# Substitutions in an antibody Fv designed against Moritella FliT

Target, the flagellar protein FliT from Moritella: MIDLKAALMVDITALSEQAQVALLTEDFDNCDILLQQRQEFIEQLVNLTSPLAADTVAYLTQIITDDTGEINKLTTAKSALESQQMTTKRHAKSIDRYLAIKQF

Starting Fv: VH: QVQLVQSGAEVKKPGASVKVSCKASGYQFKRYYIHWVRQAPGQGLEWMGYIRPLIGEAKYHQNFKDRVTMTRDTSISTAYMELSRLRSDDTAVYYCARADKGGNLLTGFGYWGQGTTVTVSS VL: DIVMSQSPSSLSASVGDRVTITCKSSQSLYSSDAGKNVLAWYQQKPGKSPKLLIYWASTRASGVPDRFSGSGSGTDFTLTISSLQPEDFATYYCQQMYDDYTFGQGTKLEIK

The two are predicted to dock like this:
Amino acid sequence: MIDLKAALMVDITALSEQAQVALLTEDFDNCDILLQQRQEFIEQLVNLTSPLAADTVAYLTQIITDDTGEINKLTTAKSALESQQMTTKRHAKSIDRYLAIKQF
Amino acid sequence: QVQLVQSGAEVKKPGASVKVSCKASGYQFKRYYIHWVRQAPGQGLEWMGYIRPLIGEAKYHQNFKDRVTMTRDTSISTAYMELSRLRSDDTAVYYCARADKGGNLLTGFGYWGQGTTVTVSS
Amino acid sequence: DIVMSQSPSSLSASVGDRVTITCKSSQSLYSSDAGKNVLAWYQQKPGKSPKLLIYWASTRASGVPDRFSGSGSGTDFTLTISSLQPEDFATYYCQQMYDDYTFGQGTKLEIK
């Protein structure tokens, strides 16, 4: 039997890892593209069954937890930059763009 | 408009290899598997395998796994199928195909390349 | 391998006839992940790529005329053409997408 859930979770994990690399290397446009692609695969995963199986909920909860952790780091970094009176609009805009990622 | 455009016809001798390309356009290449299907003259359709463009992982039908390699180049939205140690019964039209919609939701192959004729003659 | 057996292998019919083609799989095609019977039907004319007609056993693909319908579940599936048109003379294939994506051997529909 084709394991659709496992295949989609592998793809979502790969996109999450690629997005994190893009974020760490300050490639914010690519990070945004990768997160949009990830959202499309998450939509496929949640449309497999209704209601969602417990393992699917646990997997998605972990993604939310990981994203929340990255958002907290970025919020702290943004606040530190603003306290040092940094006027670099590109950095602040990029952090705000990442913080606007949508929940599933 | 989704389009799959394959490389041109090939004539090969037994024992050689062939590499067929499938250039995708009109959609996000990484979102959909690319499947390969062949059809010998006067015969039915035979699934050979797929490539997952996002991660580069392939799955092959048991009948081909020792002789087929499926790859892709995401920078040019192109999938490849290479069949080695060709025999006369590998003479066929080779198609690439993509799911109709929904990525991996098993919606059937809604989009097909035009086919690549491979002739293996001694 | 899941074996897909189509019946009949060939068939002659007239314009306006109702035609049924059956497909039997060696095991159930119900996917719990998809919540569907993962069976597709294709039409192929000589020299052309196959055209998807039906997926998930009974869902008509976009642009496919209403005269094409699919039914069945588990191991037994049917494609029905309710009123045959001149452009419907072709070879028809079923395909399982449960494992290995194998096709039936085809049913050639010829004009009488």

The site combined FliT's N-terminal residues (M1 to K5) with a helical surface where acidic D11 and E40 lay among hydrophobic residues and glutamines. Antibody residues carry the prefix VH or VL and are numbered sequentially along each chain; unprefixed residues belong to FliT. All structures and binding outcomes were computed, and none was measured. Each mutant was built on and compared with the current lead, initially the starting Fv.

## VH K30S/I55N

VH K30S/I55N was predicted to impair binding severely. VH K30 in CDR-H1 had only grazed Q18, Q37 and F41, as had VH I55 in CDR-H2 with V10, D11 and A14. The mutant could not be placed reliably on FliT, and such light contacts did not explain the loss.

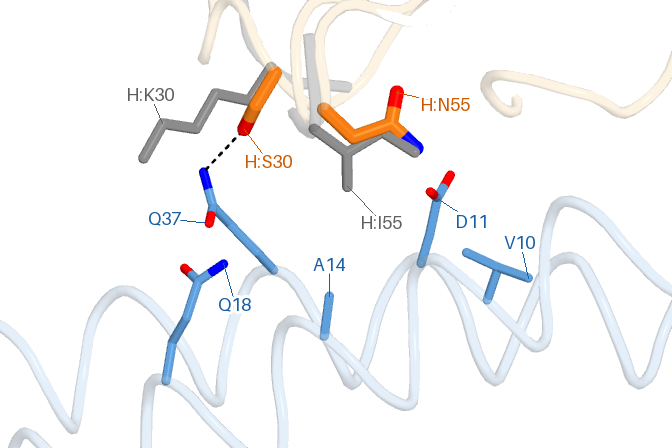
VH K30S/I55N near FliT V10, D11, A14, Q18 and Q37, with old side chains gray, new ones orange and target residues blue. The close-ups each come from a single predicted structure, whose polar contacts are dashed; the description keeps to bonds found in a majority of the models.

## VH Y33F/VL Y98W

VH Y33F/VL Y98W underperformed badly in silico. It removed a hydroxyl near A7 and D11 and enlarged the CDR-L3 ring that had rested against M1. With no dependable model of the complex, the two effects could not be separated.

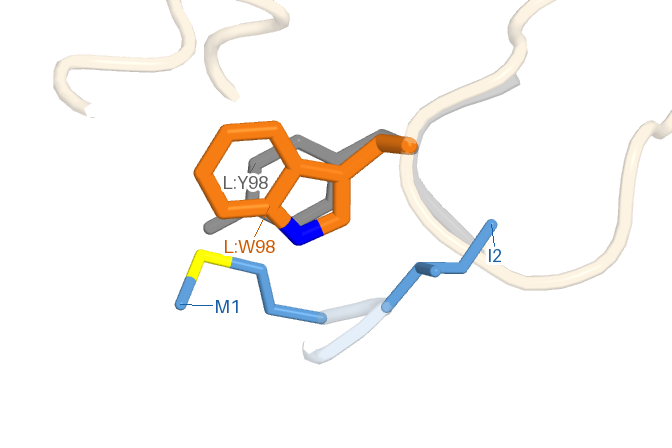
VL Y98W beside FliT M1 and I2, overlaid on the current lead's pose.

## VH Y33N/G103W

The pair VH Y33N/G103W was predicted to be deleterious. An aromatic ring near D11 was lost, and a bulky one replaced a CDR-H3 glycine bordering Q44. Either might have disturbed the fit, although the binding mode remained uncertain.

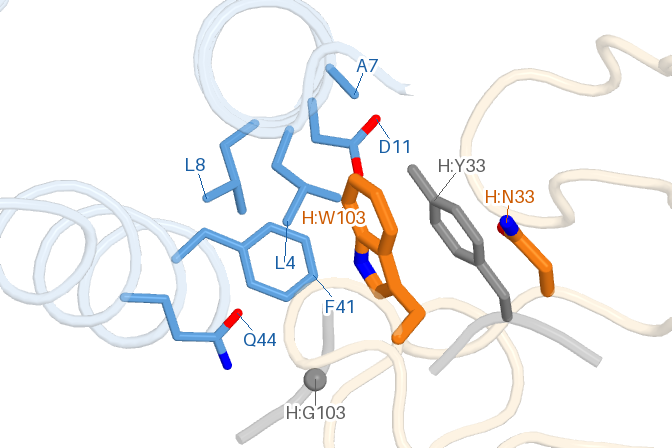
VH Y33N/G103W with FliT L4, A7, L8, D11, F41 and Q44.

## VH Q28N/N104S

VH Q28N/N104S was predicted to diminish binding. VH Q28 had hydrogen-bonded to E40, which a shorter amide might not reach. VH N104 had bonded to Q44 through its backbone, which serine could in principle also do, but the model was too uncertain to tell.

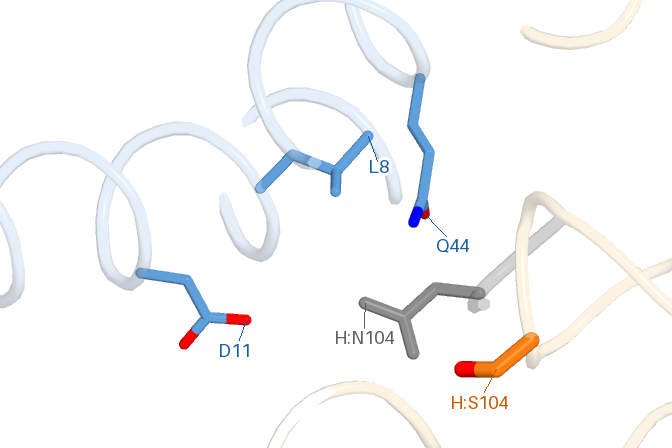
VH N104S with FliT L8, D11 and Q44.

## VH L54H/VL D33H

Predictions rated VH L54H/VL D33H as strongly deleterious. VH L54 in CDR-H2 had lain against D11, L15 and F41, while VL D33 in CDR-L1 had hydrogen-bonded to the backbone of L4 and K5. Histidine plausibly matched neither leucine's hydrophobicity nor aspartate's compact acceptor group. No clear orientation emerged.

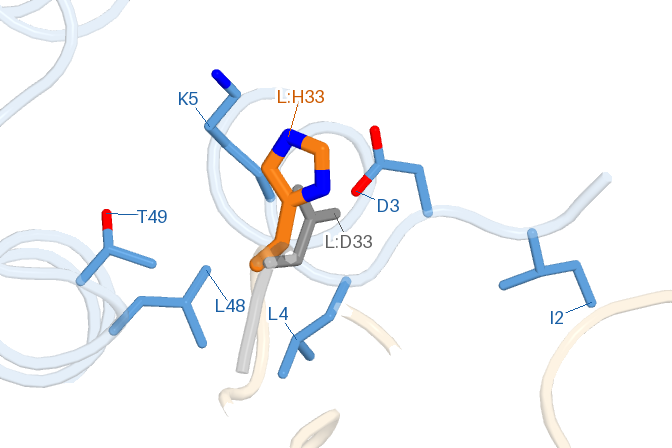
VL D33H near FliT I2 to K5, L48 and T49.

## VH L105I/L106S

In CDR-H3, VH L105I/L106S was predicted to diminish binding sharply. The two leucines had contacted L48 and L4, respectively. Serine probably gave up hydrophobic burial, and β-branched isoleucine may have strained the loop, though the mutant's contacts were unresolved.

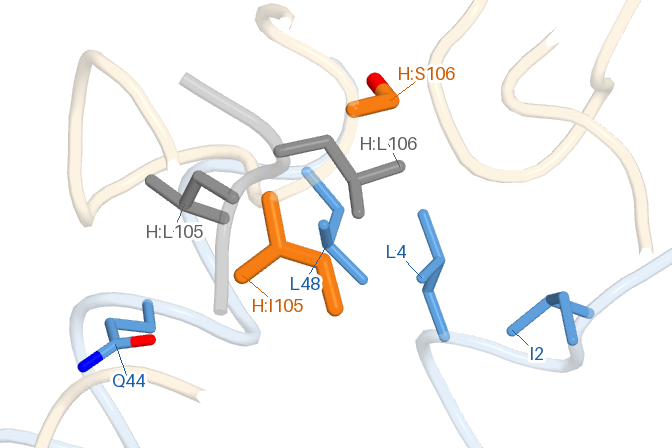
VH L105I/L106S with FliT I2, L4, Q44 and L48.

## VL D33Y/Y101W

VL D33Y/Y101W underperformed by a wide margin in silico and had no well-defined placement. Tyrosine replaced the carboxylate that had bonded to FliT's backbone, and tryptophan enlarged the CDR-L3 ring lying against I2. The N-terminal segment may have lacked room for them.

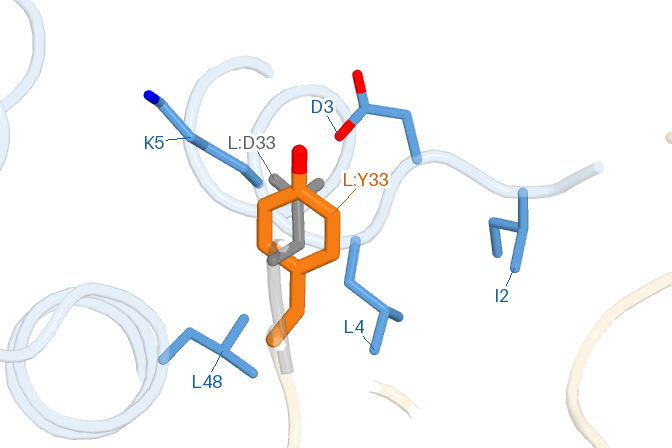
VL D33Y beside FliT I2 to K5 and L48.

## VL S32F/Y98F

Together, VL S32F/Y98F were predicted to impair binding. A small polar residue skirting M1 and T49 became bulky, and the ring against M1 lost its hydroxyl. The modelled complex was too unreliable to show which mattered.

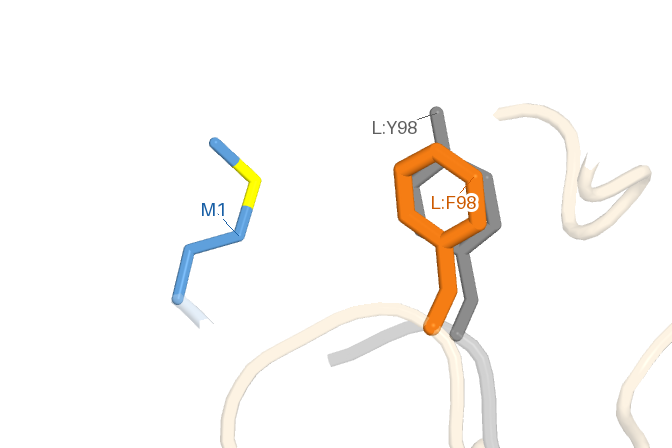
VL Y98F next to FliT M1.

## VL D33N/Y98E

VL D33N/Y98E was predicted to be highly deleterious, with no convincing binding mode. Asparagine removed a negative charge close to D3, but any relief was evidently outweighed. The amide may have accepted backbone hydrogen bonds less well, or glutamate may have been a poor partner for hydrophobic M1.

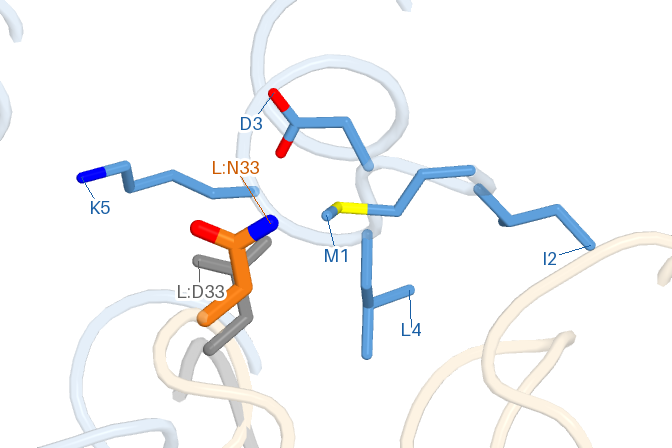
VL D33N alongside FliT M1 to K5.

## VH L54H/VL Y98K

The mutant VH L54H/VL Y98K greatly underperformed in silico. Both substitutions put more polar groups where hydrophobic surfaces had met, at L15 and F41 for the first and M1 for the second. Lost packing was a likely cause, although the new geometry was undetermined.

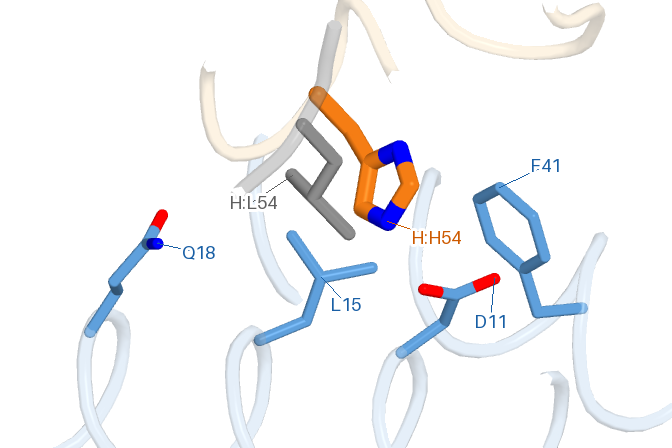
VH L54H with FliT D11, L15, Q18 and F41.

## VH G102V/VL D33V

VH G102V/VL D33V was predicted to impair binding markedly, and the Fv found no trustworthy position. Valine could not reproduce the side-chain hydrogen bonds of VL D33. The CDR-H3 glycine had only brushed Q44, so the effect of branching there was unclear.

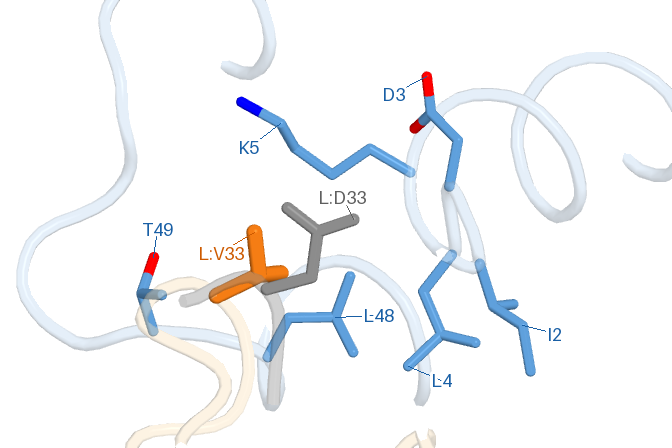
VL D33V near FliT I2 to K5, L48 and T49, superposed on the current lead's pose.

## VH R31Y/VL Y98L

Combining VH R31Y/VL Y98L was predicted to diminish binding greatly. VH R31 had contacted F41 and formed a salt bridge with E40, which neutral tyrosine could not supply. Leucine also removed the aromatic face against M1. No credible complex resulted, and the starting Fv remained the current lead.

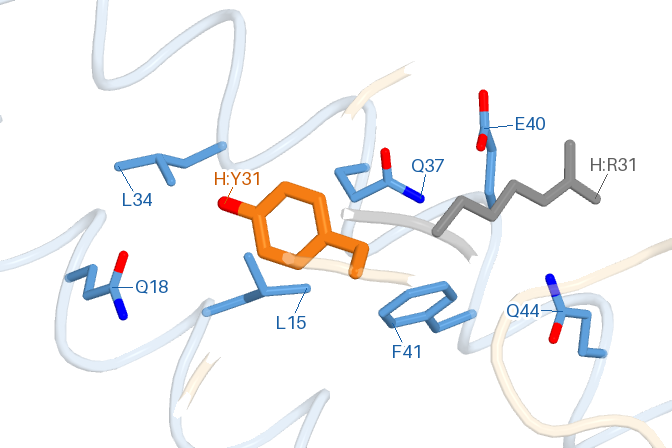
VH R31Y among FliT residues including Q37, E40, F41 and Q44.

## VH R31K/G102P

VH R31K/G102P was predicted to boost binding and became the current lead. Lysine kept the E40 salt bridge while its packing shifted from E40 and F41 to Q37. Proline covered F41 and made a backbone hydrogen bond to Q44, perhaps also stiffening CDR-H3.

Elsewhere, VH K30 gained a hydrogen bond to Q18, VH Y33 gained one to D11, and VH Q28 switched from E40 to Q37. The bonds from VH R52 to A7 and VH N104 to Q44 were lost. Neither substitution could be credited alone.

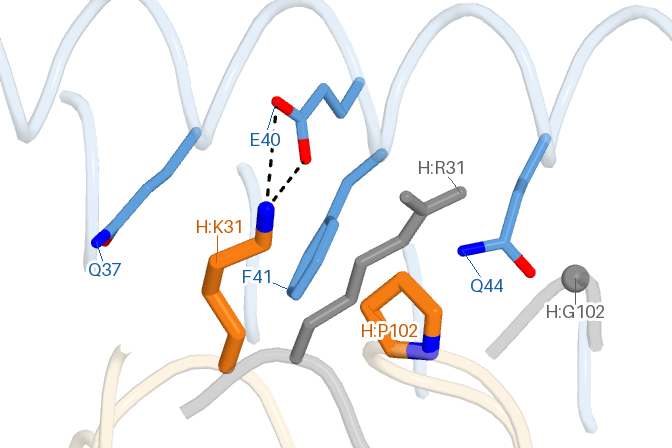
VH R31K/G102P with FliT Q37, E40, F41 and Q44.

## VH K31R/VL A34L

VH K31R/VL A34L outperformed the current lead in silico and was carried forward, retaining VH P102. The restored arginine contacted Q37 and E40 as lysine had, and VH R52 regained its bond to the A7 backbone. VL A34 in CDR-L1 had scarcely reached L48, whereas leucine nestled against L4. That hydrophobic contact was a plausible source of the gain, though it was not tested separately.

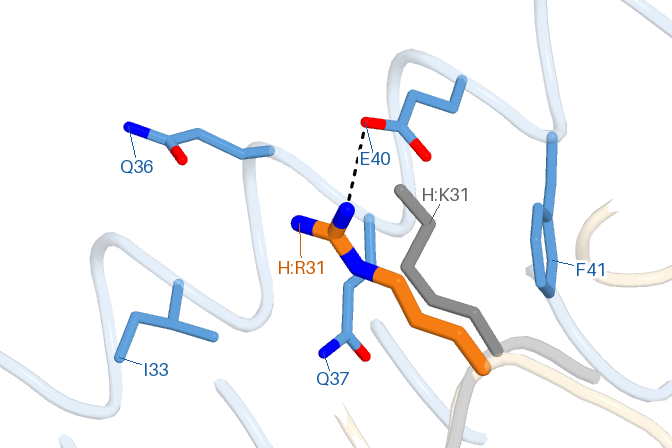
VH K31R with FliT I33, Q36, Q37, E40 and F41.

## VH R52N/L54Q

In CDR-H2, VH R52N/L54Q was predicted to be severely deleterious. VH R52 had formed a salt bridge with D11 and engaged A7 and V10, while VH L54 had covered D11, A14 and L15. Two neutral amides probably sacrificed both charge pairing and hydrophobic packing; the mutant's placement was left in doubt.

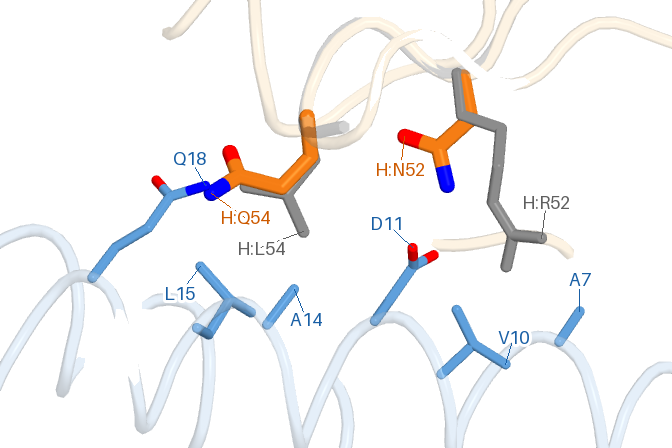
VH R52N/L54Q near FliT A7, V10, D11, A14, L15 and Q18, overlaid on the current lead's pose.

## VH Y33A/L106I

VH Y33A/L106I underperformed in silico. Alanine lost the hydrogen bond to D11 and made no persistent contact, whereas isoleucine still met I2 and L4, suggesting that the tyrosine was the greater loss. Contacts of VH R52 with V10 and VH P102 with F41 also disappeared, as did the backbone bond from VH L54 to Q18.

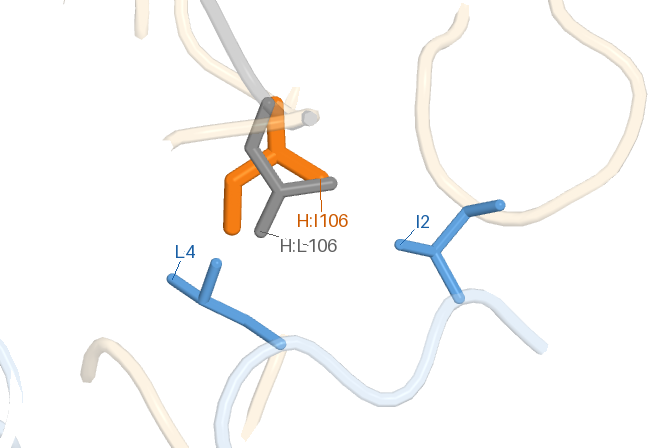
VH L106I beside FliT I2 and L4.

## VH R31G/G103Y

VH R31G/G103Y was predicted to impair binding. Glycine abolished the E40 salt bridge. The new tyrosine lay against D11 and hydrogen-bonded to it, and VH N104 reached L8. However, VH Y33 lost its own bond to D11, VH R52 left V10, and VH P102 lost its bond to Q44. The new contacts apparently did not repay these losses.

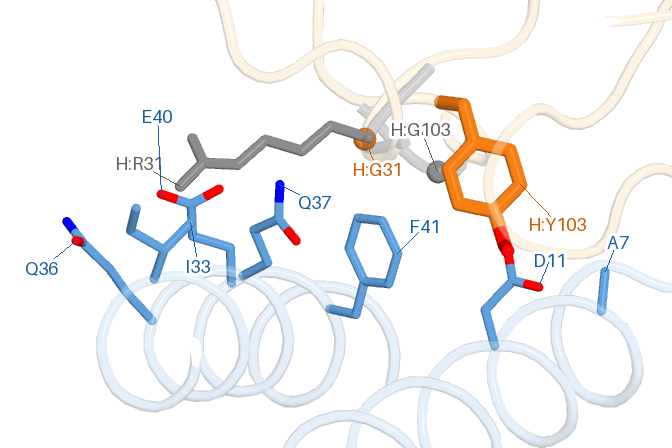
VH R31G/G103Y with FliT residues including A7, D11, Q37, E40 and F41.

## VH P102G/G103L

VH P102G/G103L was predicted to improve binding and replaced the current lead. Glycine gave up proline's contact with F41 but kept the backbone bond to Q44, and leucine added packing against Q44. VH R31 now reached F41, while VH Q28 settled against FliT I33 and VH Y33 against D11. VH N104 lost its contacts with L4 and Q44. A flexible glycine may have helped seat the adjacent leucine, but their contributions were not isolated.

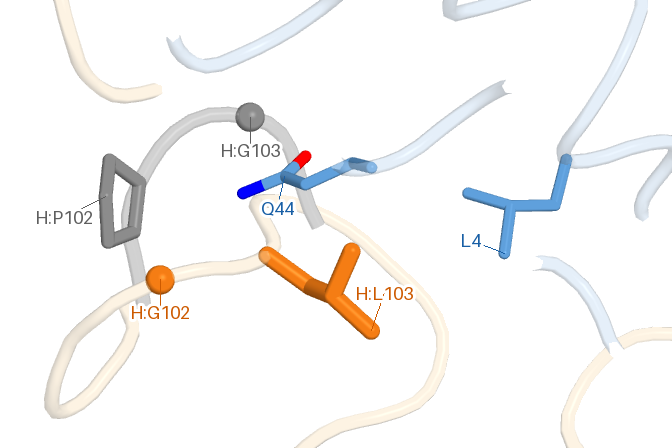
VH P102G/G103L near FliT L4 and Q44, with the previous binder superposed on the new pose.

## The resulting Fv: VH G103L/VL A34L

Best design of the series: VH: QVQLVQSGAEVKKPGASVKVSCKASGYQFKRYYIHWVRQAPGQGLEWMGYIRPLIGEAKYHQNFKDRVTMTRDTSISTAYMELSRLRSDDTAVYYCARADKGLNLLTGFGYWGQGTTVTVSS VL: DIVMSQSPSSLSASVGDRVTITCKSSQSLYSSDLGKNVLAWYQQKPGKSPKLLIYWASTRASGVPDRFSGSGSGTDFTLTISSLQPEDFATYYCQQMYDDYTFGQGTKLEIK

This Fv far outperformed the start in silico. Because VH R31 and VH G102 had been restored, it differed only by VH G103L/VL A34L. Unchanged residues had also shifted in its confidently modelled interface: VH L105 met I2 instead of L48, and VL D33 bonded to T49 and S50 instead of L4 and K5.

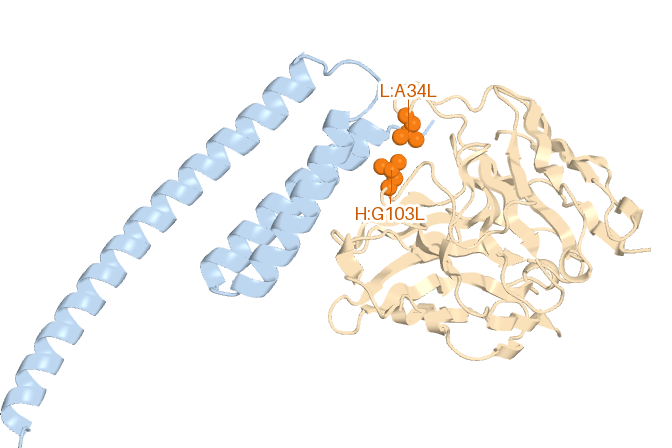
The final complex, with FliT pale blue, the Fv pale orange and side chains differing from the start as orange spheres.

## What the predictions favored against FliT

On the helical surface, the predictions favored positive charges opposite the acidic residues: arginine or lysine at VH 31 for E40, and arginine at VH 52 for D11. VH Y33 and VH K30 added hydrogen bonds to D11 and Q18, and VH L54 covered A14 and L15. At Q44, the preferred pairing was a backbone bond from VH G102 with leucine at VH 103.

FliT's N-terminus was best matched by hydrophobic side chains, with leucines at VH 105, VH 106 and VL 34 around I2 and L4, and tyrosines at VL 98 and VL 101 against M1 and I2. Aspartate remained favored at VL 33 despite nearby D3.

Every mutant that removed either salt bridge, made VH L54 polar, or replaced VH Y33, VL D33 or VL Y98 underperformed in silico. Since substitutions came in pairs, individual preferences remained inferences, but these were the changes the predictions argued against most clearly.